The target is the SEA domain of mouse uromodulin-like 1.

Target sequence: VAQKLAGNVRITSMQYSESFLNTSSREHREFVELFFRTVRDSLPATLRQHMDAGRIRVDIINITNGSIVVEFNLLMTADLDVREVSAGFLNALQNTSMLEVVRGKTFMQDYNE

Starting minibinder sequence: MSEIERLVRIAAGKREEIFSPENSDDERYFRFKVHVNRRLGRRLPEALIERAFERAKALEAAQ

Computed backbone of the complex, before any changes:
């Protein structure tokens, strides 16, 4: 992993479950799969292709109560433009129709600066 | 120095970025948390980060 972005998103279209904290639970797995699918399907094609090819990986760091708050990292190869990826993911999360996201509480930050 | 004071001093190196007038309180907290976790190389307890952030906010408000 050559580059990392930190991300945070708040989702209001689903209810938080304590089972989300258990990474082995069916509820955790199903939510994570939905989250990945939402991100993937909402991205522009070039970023989606990077994700499919493994050049961008989404690592879930934490899922907490607050409706549902997802803390994640994007891990990407050195040849990708961090600002372009950050803007593309932020836009995808803020504009997706697959989950109801709080726009004012969706953030991305270059982890290295 | 206390743990909270240490985190506040770490954040001081990025105070303009974290406490920019353009940033909401939620965004300031997010950026504060990312920065202190990065500098210390590990995830800190959320309660500790929250307390340090409130202290940093108070110092910013004091001008």
């Amino acid at each position: 992993v050559a580059q990392k972005l930190a991300g945070n998103v708040r989702i209001t279209s689903m209810q938080y479950s304590e089972s989300f904290l258990n990474t082995s639970s069916r509820e955790h797995r199903e939510f994570v799969e939905l989250f990945f699918r939402t991100v993937r399907d909402s991205l522009p094609a070039t970023l989606r292709q990077h994700m499919d090819a493994g050049r961008i990986r989404v690592d879930i760091i934490n899922i907490t109560n607050g409706s549902i708050v997802v803390e994640f990292n994007l891990l990407m190869t050195a040849d990708l433009d961090v600002r372009e990826v950050s803007a593309g993911f932020l836009n995808a999360l803020q504009n997706t129709s697959m989950l109801e996201v709080v726009r004012g509480k969706t953030f991305m930050q270059d982890y290295n600066e | 120095m206390s743990e909270i004071e240490r985190l506040v001093r770490i954040a001081a190196g990025k105070r303009e970025e974290i406490f920019s007038p353009e940033n909401s309180d939620d965004e300031r907290y997010f950026r504060f948390k990312v920065h202190v976790n990065r500098r210390l190389g590990r995830r800190l307890p959320e309660a500790l980060i929250e307390r340090a952030f409130e202290r940093a906010k108070a110092l910013e408000a004091a001008q």

All structures and binding effects here are model predictions, so experiments might show something different.

What happens in the first round, when the binder takes N37L and R38V, both in its third helix?

Prediction: The design ranks lower than the start, which remains the reference, the best design so far. Binder R38 originally lies against target Y111 and hydrogen-bonds to its backbone, while binder N37 only grazes that tyrosine. The mutant has no reliable placement on the target. Valine lacks arginine's reach and hydrogen-bonding groups, a plausible cost, but the two mutations cannot be judged separately.

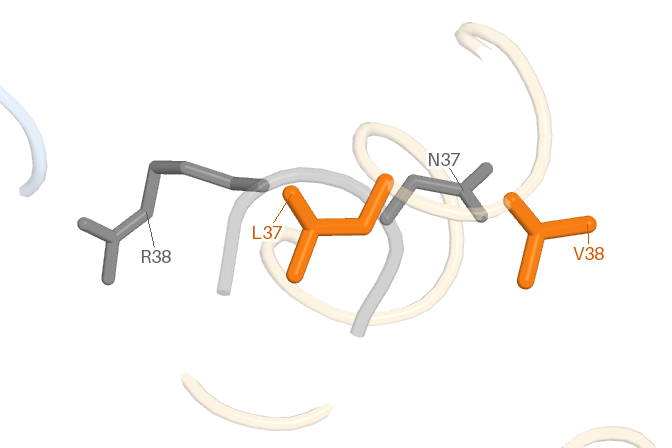
R38V and N37L with the old binder laid onto the new pose, old side chains gray and new ones orange; target residues, blue in other close-ups, are too distant to be drawn. In every panel, a dashed line is a polar contact in that particular model; the text counts only contacts that most of the models share.

What do I49Y and L59V, in the binder's fourth helix, do to the design?

Prediction: Predicted affinity rises, and both mutations enter the reference. Neither position keeps a steady contact with the target, before or after. The backbone of binder R38 gains a hydrogen bond to target Y111, so the effect may be indirect, but the contacts do not show how either mutation would cause it.

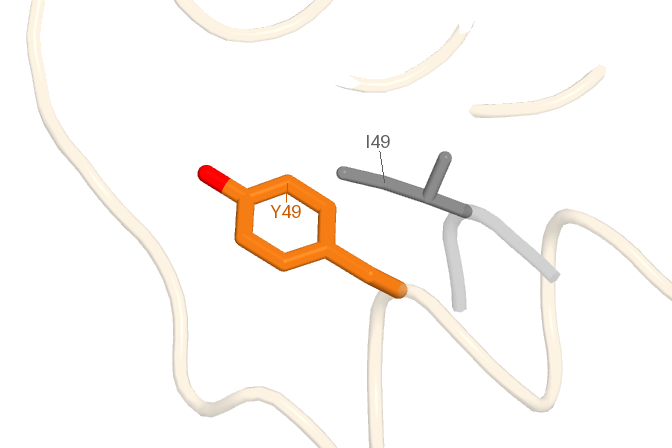
I49Y, with no target residue near enough to be drawn.

How does the design respond to D26R, a charge reversal early in the third helix?

Prediction: It ranks far worse, and the mutation is dropped. Binder D26 forms a salt bridge with target K105 and rests against both K105 and F107. With arginine, the binder finds no dependable docking position. A likely reason is that a positive side chain now faces a positive lysine, turning attraction into repulsion.

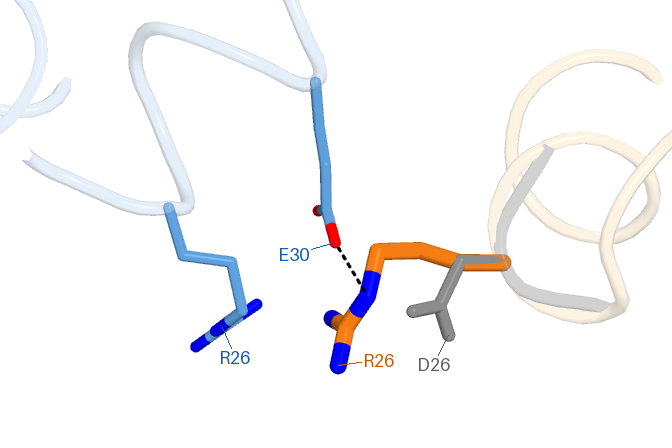
D26R with the old binder laid onto the new pose, showing the target's own R26 and E30.

What follows from pairing R31S in the third helix with E46A in the fourth?

Prediction: Predicted binding is much weaker, so the reference stands. Binder R31 leans on target Q109 and hydrogen-bonds to it, whereas binder E46 sits near the like-charged target E71. The mutant's placement is too uncertain to assign contacts. Removing a repulsion ought to help, which casts suspicion on the short serine, though neither mutation is tested alone.

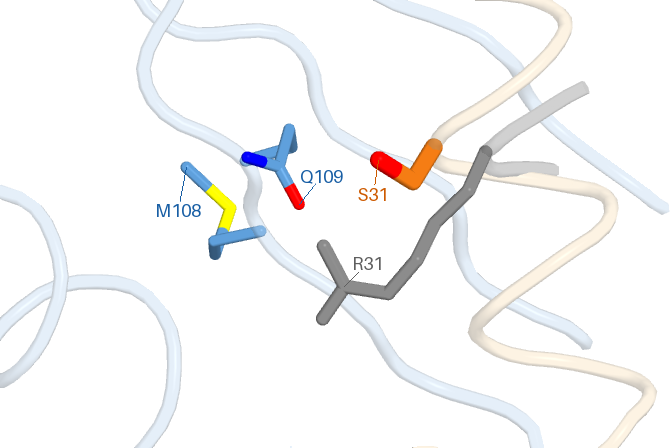
R31S with target M108 and Q109.

Where does the binder stand with D26M and F30Q in the third helix and R43S in the following loop?

Prediction: It ranks far lower, and none of these is kept. In the reference, binder F30 covers a strand surface made of target A6, G7, N8, F107, M108 and Q109. Binder R43 touches target I61 and pairs with target E71, as binder D26 does with target K105. The mutant settles into no trustworthy arrangement, probably because the aromatic ring and these charges vanish together.

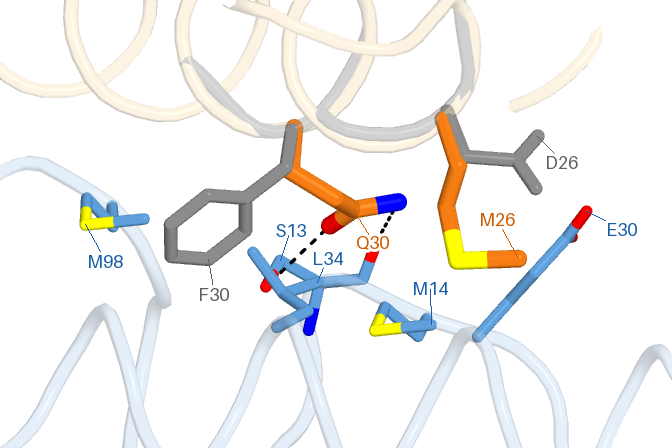
F30Q and D26M with the old binder laid onto the new pose, showing target S13, M14, E30, L34 and M98.

What if the neighboring acids of the third helix become neutral, through D26Q and E27F?

Prediction: Predicted affinity falls steeply, and the reference is unchanged. Both original side chains lie against target F107, but the mutant cannot be placed with confidence. Phenylalanine might in principle suit an aromatic neighbor. Glutamine, however, cannot keep the salt bridge to target K105, which may matter more.

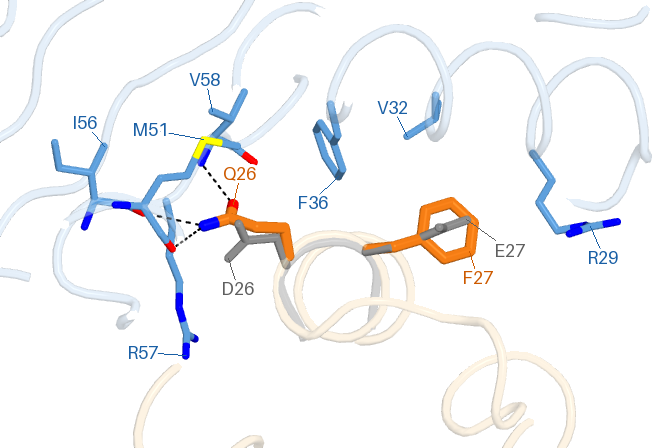
D26Q and E27F with the old binder laid onto the new pose, showing target R29, V32, F36, M51, I56, R57 and V58.

How do S24L, in a binder loop, and the larger ring of F30W affect the design?

Prediction: The ranking is about the same, and neither is adopted. Binder W30 covers the same surface as phenylalanine and also reaches target E71. Binder position 24 trades a faint touch on target F107 for one on K105. Salt bridges appear from binder K14 to target E113 and from binder D26 to target R10, while binder D26 and R31 lose packing and R38 loses its backbone hydrogen bond. The site seems to accept a larger aromatic ring, with gains and losses roughly cancelling.

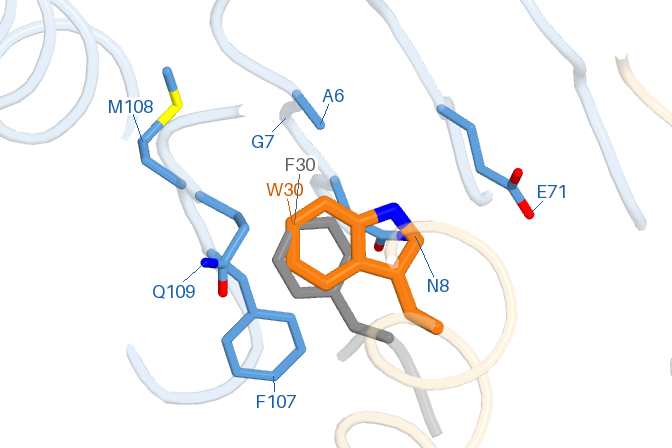
F30W with target A6, G7, N8, E71, F107, M108 and Q109.

What comes of G13S, E27A and A56V, in the first, third and fourth helices respectively?

Prediction: The modelled interface deteriorates, and all three are set aside. Binder positions 13 and 56 have no lasting target contact in either form, and binder A27 still meets target F107 as the glutamate does. Binder R31 loses its packing against target Q109, but binder D26, V34 and N37 gain contacts. These shifts do not clearly explain the decline.

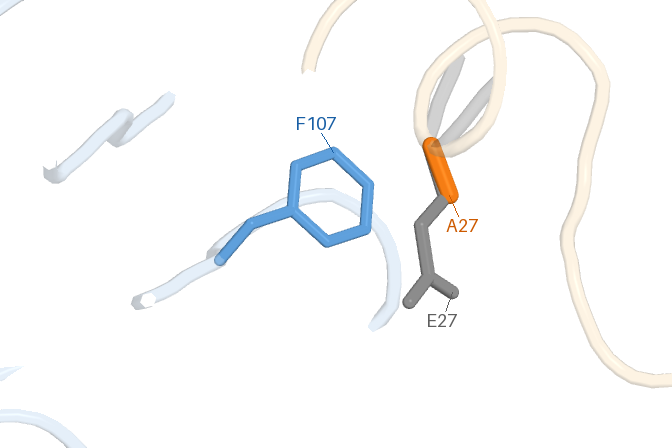
E27A with target F107.

Does the ranking move with E17I in the second helix and V34I in the third?

Prediction: It holds roughly level, so the reference stays. Binder I34 sits against target A6 and Y111 just as valine does, suggesting room for an extra carbon. Binder position 17 gives up its hydrogen bond to target Q109 and only brushes target E113. Hydrogen bonds from binder N37 and R38 rearrange around the end of the target chain, with no evident net benefit.

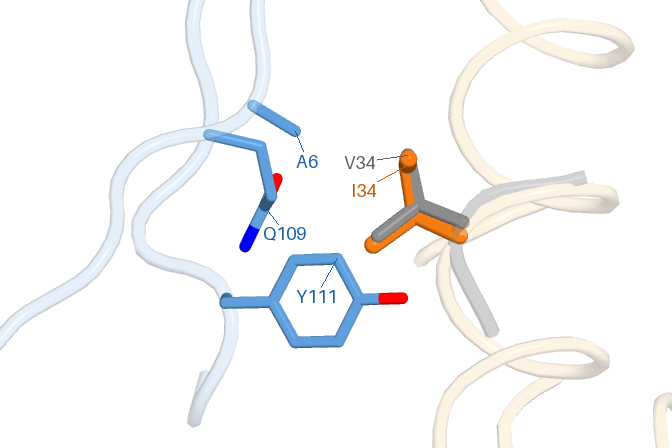
V34I with target A6, Q109 and Y111.

What is the effect of combining D26Y with E27Q?

Prediction: This pair ranks far worse and is discarded. The reference's acids both contact target F107, and binder D26 pairs with target K105; for the mutant, no convincing bound arrangement emerges. Tyrosine is bulky and uncharged, so the result fits a preference for an acid at binder position 26, although E27Q may share the blame.

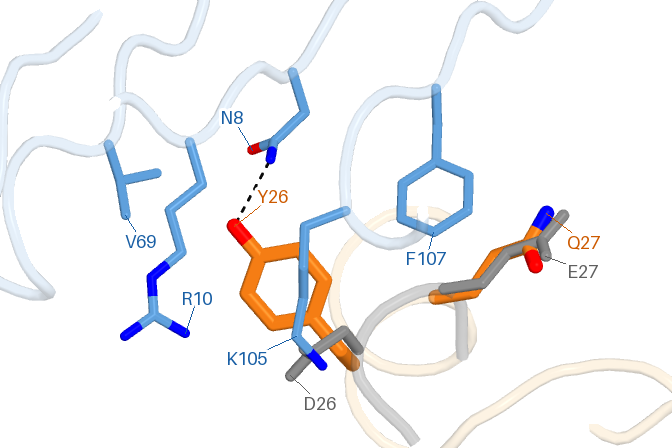
D26Y and E27Q with target N8, R10, V69, K105 and F107.

What does E17L do by itself in the second helix?

Prediction: Predicted binding is stronger, and L17 joins the reference. The binder exchanges a hydrogen bond to target Q109 for packing against target E113. Leucine may help by offering a nonpolar surface while removing a negative charge near that glutamate. Isoleucine also removes the charge, yet makes little contact and brings no gain alongside V34I, so shape probably matters too.

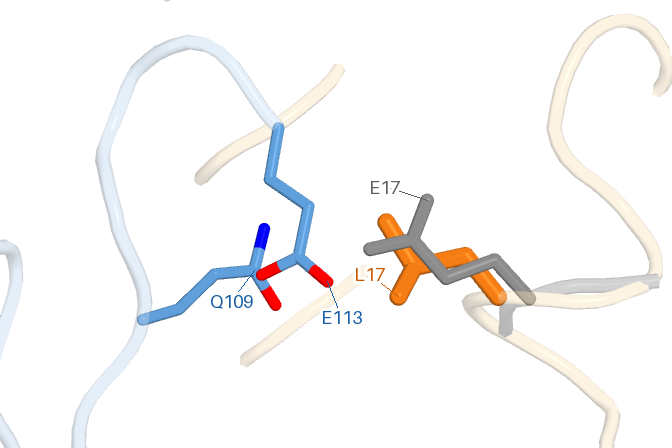
E17L with target Q109 and E113.

How does this reference fare with D26T and R43H?

Prediction: It ranks lower, and neither mutation carries forward. Binder T26 still lies against target K105 and F107, with a hydrogen bond to K105 replacing the salt bridge. Binder H43 keeps the contact with target I61 but loses the pairing with target E71. Since packing survives at both positions, the missing charge pairs are a reasonable explanation, though their shares are unknown.

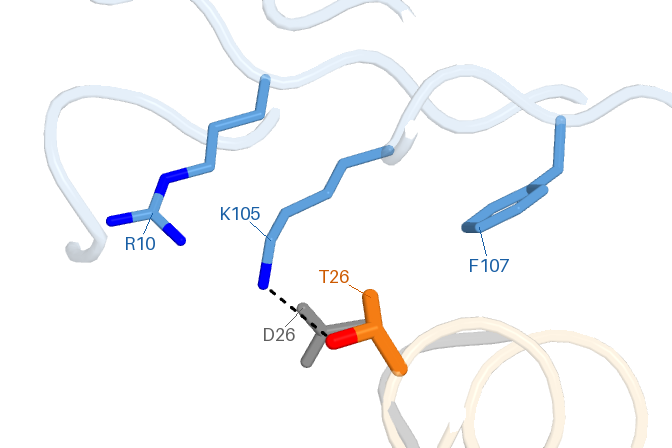
D26T with target R10, K105 and F107.

What results when the loop mutation S20G accompanies Y29R and N37D in the third helix?

Prediction: The modelled interface improves, and all three pass into the reference. Binder positions 20 and 29 make no consistent target contact before or after. Binder N37 by now hydrogen-bonds through its backbone to target Y111, and D37 does the same. Elsewhere, binder E46 gains a hydrogen bond to target N62, while binder R31 loses one to target Q109. This round alone cannot say which mutation matters.

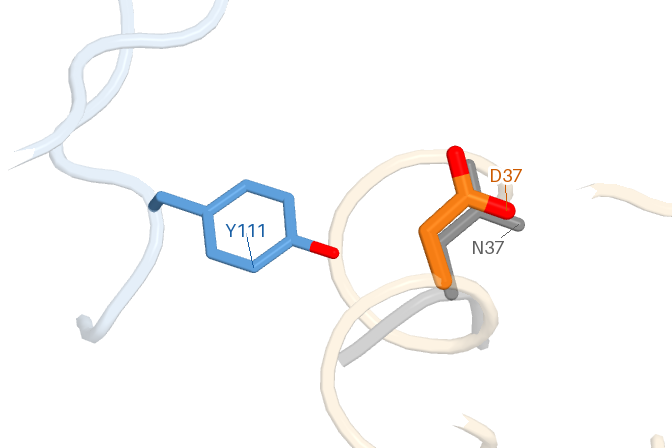
N37D with target Y111.

What if D37N restores the asparagine while binder G20 and R29 stay?

Prediction: Predicted affinity falls, so D37 is retained. The backbone hydrogen bond to target Y111 fades to a glancing contact. The bond from binder E46 to target N62 disappears, and that from binder R31 to target Q109 returns. This isolates a contribution from aspartate in the present background. Because either residue can make a backbone bond, the charge may act indirectly, by adjusting how the helix sits.

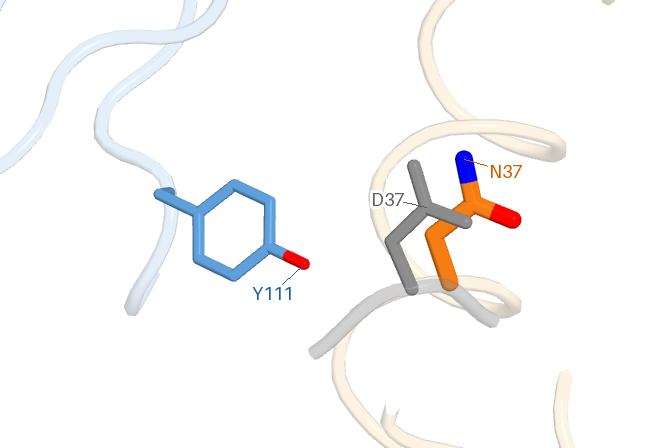
D37N with target Y111.

How does F30I, which swaps an aromatic ring for a branched hydrophobic side chain, compare?

Prediction: The design ranks far lower, and F30 stays. Binder I30 touches target N8, E71 and F107 but no longer reaches A6, G7, M108 or Q109. Binder D26 also loses its packing against target K105 and F107. As tryptophan is tolerated here, the likely requirement is a broad, flat ring that can lie over the small target residues A6 and G7.

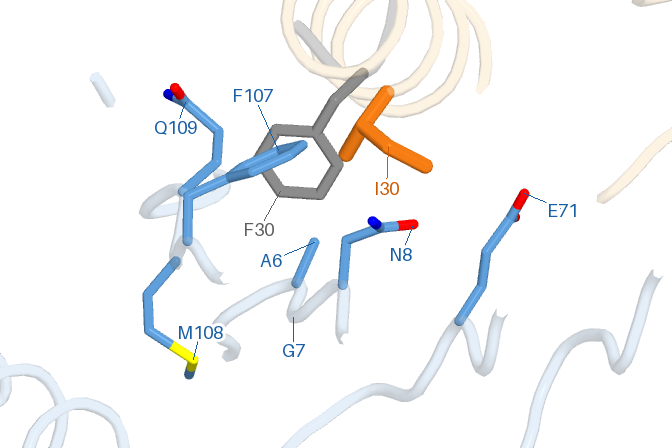
F30I with target A6, G7, N8, E71, F107, M108 and Q109.

What does K33M change, one turn further along the third helix?

Prediction: Predicted binding becomes much weaker, and the lysine is kept. Binder K33 forms a salt bridge with target E71, whereas M33 has no stable partner on the target. Binder D37 now lies near that same glutamate, and binder R43 and E46 lose contacts with target I61 and N62, respectively. Methionine is similar in length but uncharged, suggesting that the positive charge both holds target E71 and offsets nearby binder acids.

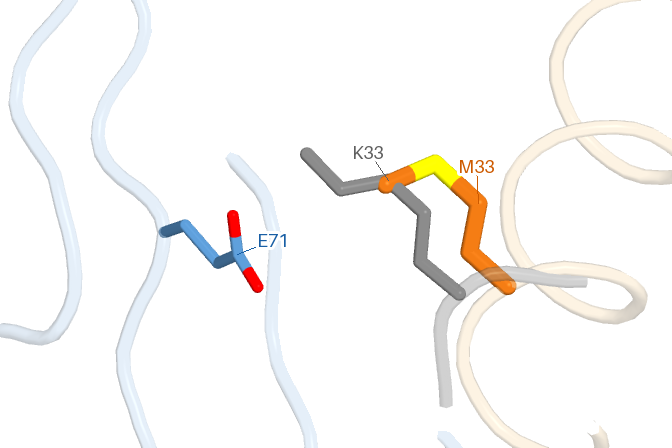
K33M with target E71.

What happens when D26E lengthens the binder's acid by one carbon?

Prediction: Predicted affinity rises slightly, making this the reference. Binder E26 keeps the salt bridge to target K105 and the packing against K105 and F107, and adds a salt bridge to target R10. Binder R31 also regains its hydrogen bond to target Q109. The extra reach plausibly makes it easier to engage both basic residues while staying against the ring.

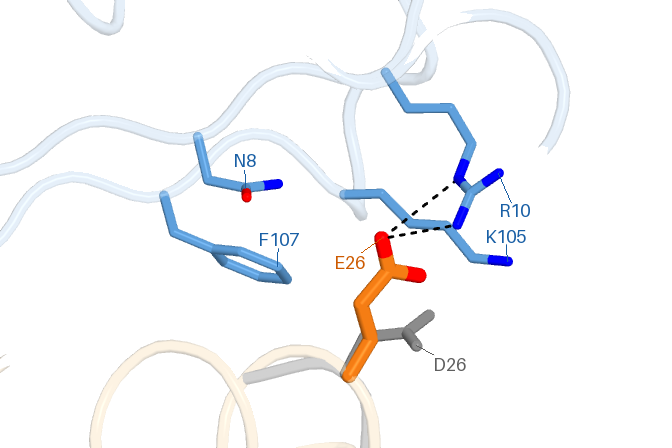
D26E with target N8, R10, K105 and F107.

Does K14R, in the loop after the binder's first helix, make a difference?

Prediction: Predicted binding is essentially unchanged, and K14 remains. The lysine only skims target E113, while arginine hydrogen-bonds to its backbone. Binder L17 meanwhile loses its packing against that same residue, so one contact may simply replace another.

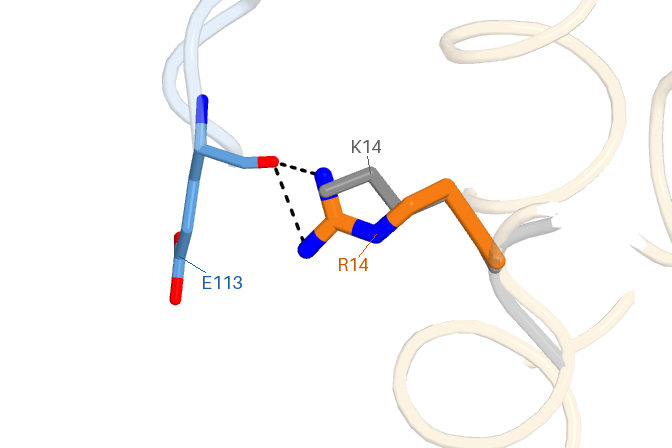
K14R with target E113.

How does the design rank with E27M in the third helix?

Prediction: It ranks about level with the reference, which keeps E27. Binder M27 rests against target F107 as the glutamate does. This contact probably relies on the side chain's carbon atoms more than on its charge.

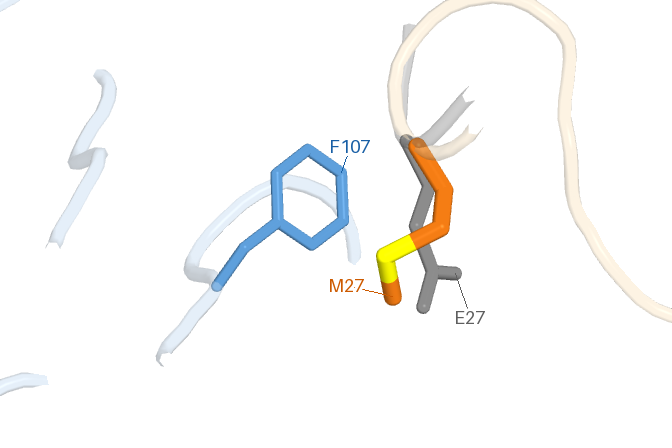
E27M with target F107.

The best design overall is the reference established by D26E. It carries E17L, S20G, D26E, Y29R, N37D, I49Y and L59V, ranks far better than the start, and has a confidently predicted interface.

Final sequence: MSEIERLVRIAAGKRELIFGPENSDEERRFRFKVHVDRRLGRRLPEALYERAFERAKAVEAAQ

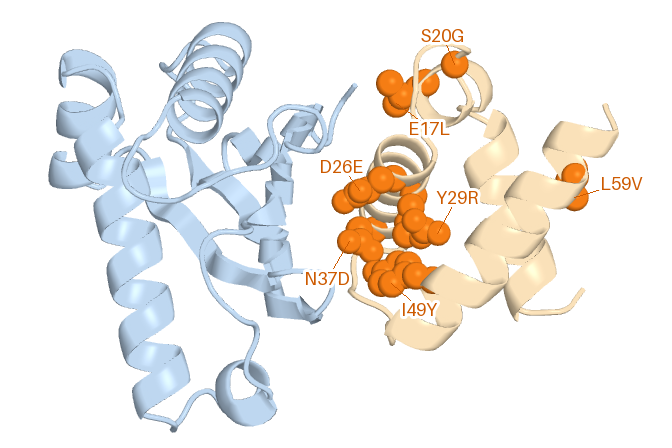
The whole final complex, with the target pale blue, the binder pale orange and side chains that differ from the start as orange spheres.

The predictions favor a binder whose third helix lays an aromatic ring on the target's strands and flanks it with complementary charges. Binder position 30 suits phenylalanine, with tryptophan apparently tolerated, over target A6 to N8 and F107 to Q109. Binder position 26 calls for an acid facing target K105, and glutamate, which also reaches target R10, has a slight edge. Binder position 33 needs a positive charge opposite target E71.

Around this core, single mutations support leucine at binder position 17, against target Q109 and E113, and aspartate at binder position 37. Binder R31, R38 and R43 appear worth keeping for their respective contacts with target Q109, Y111 and E71, though that evidence comes from combined mutations. Binder position 34 accommodates valine or isoleucine against target A6 and Y111, and binder position 27 accepts glutamate or methionine beside target F107. Above all, the predictions argue against reversing or removing the binder's charge at 26, giving up the ring at 30, or neutralizing the lysine at 33.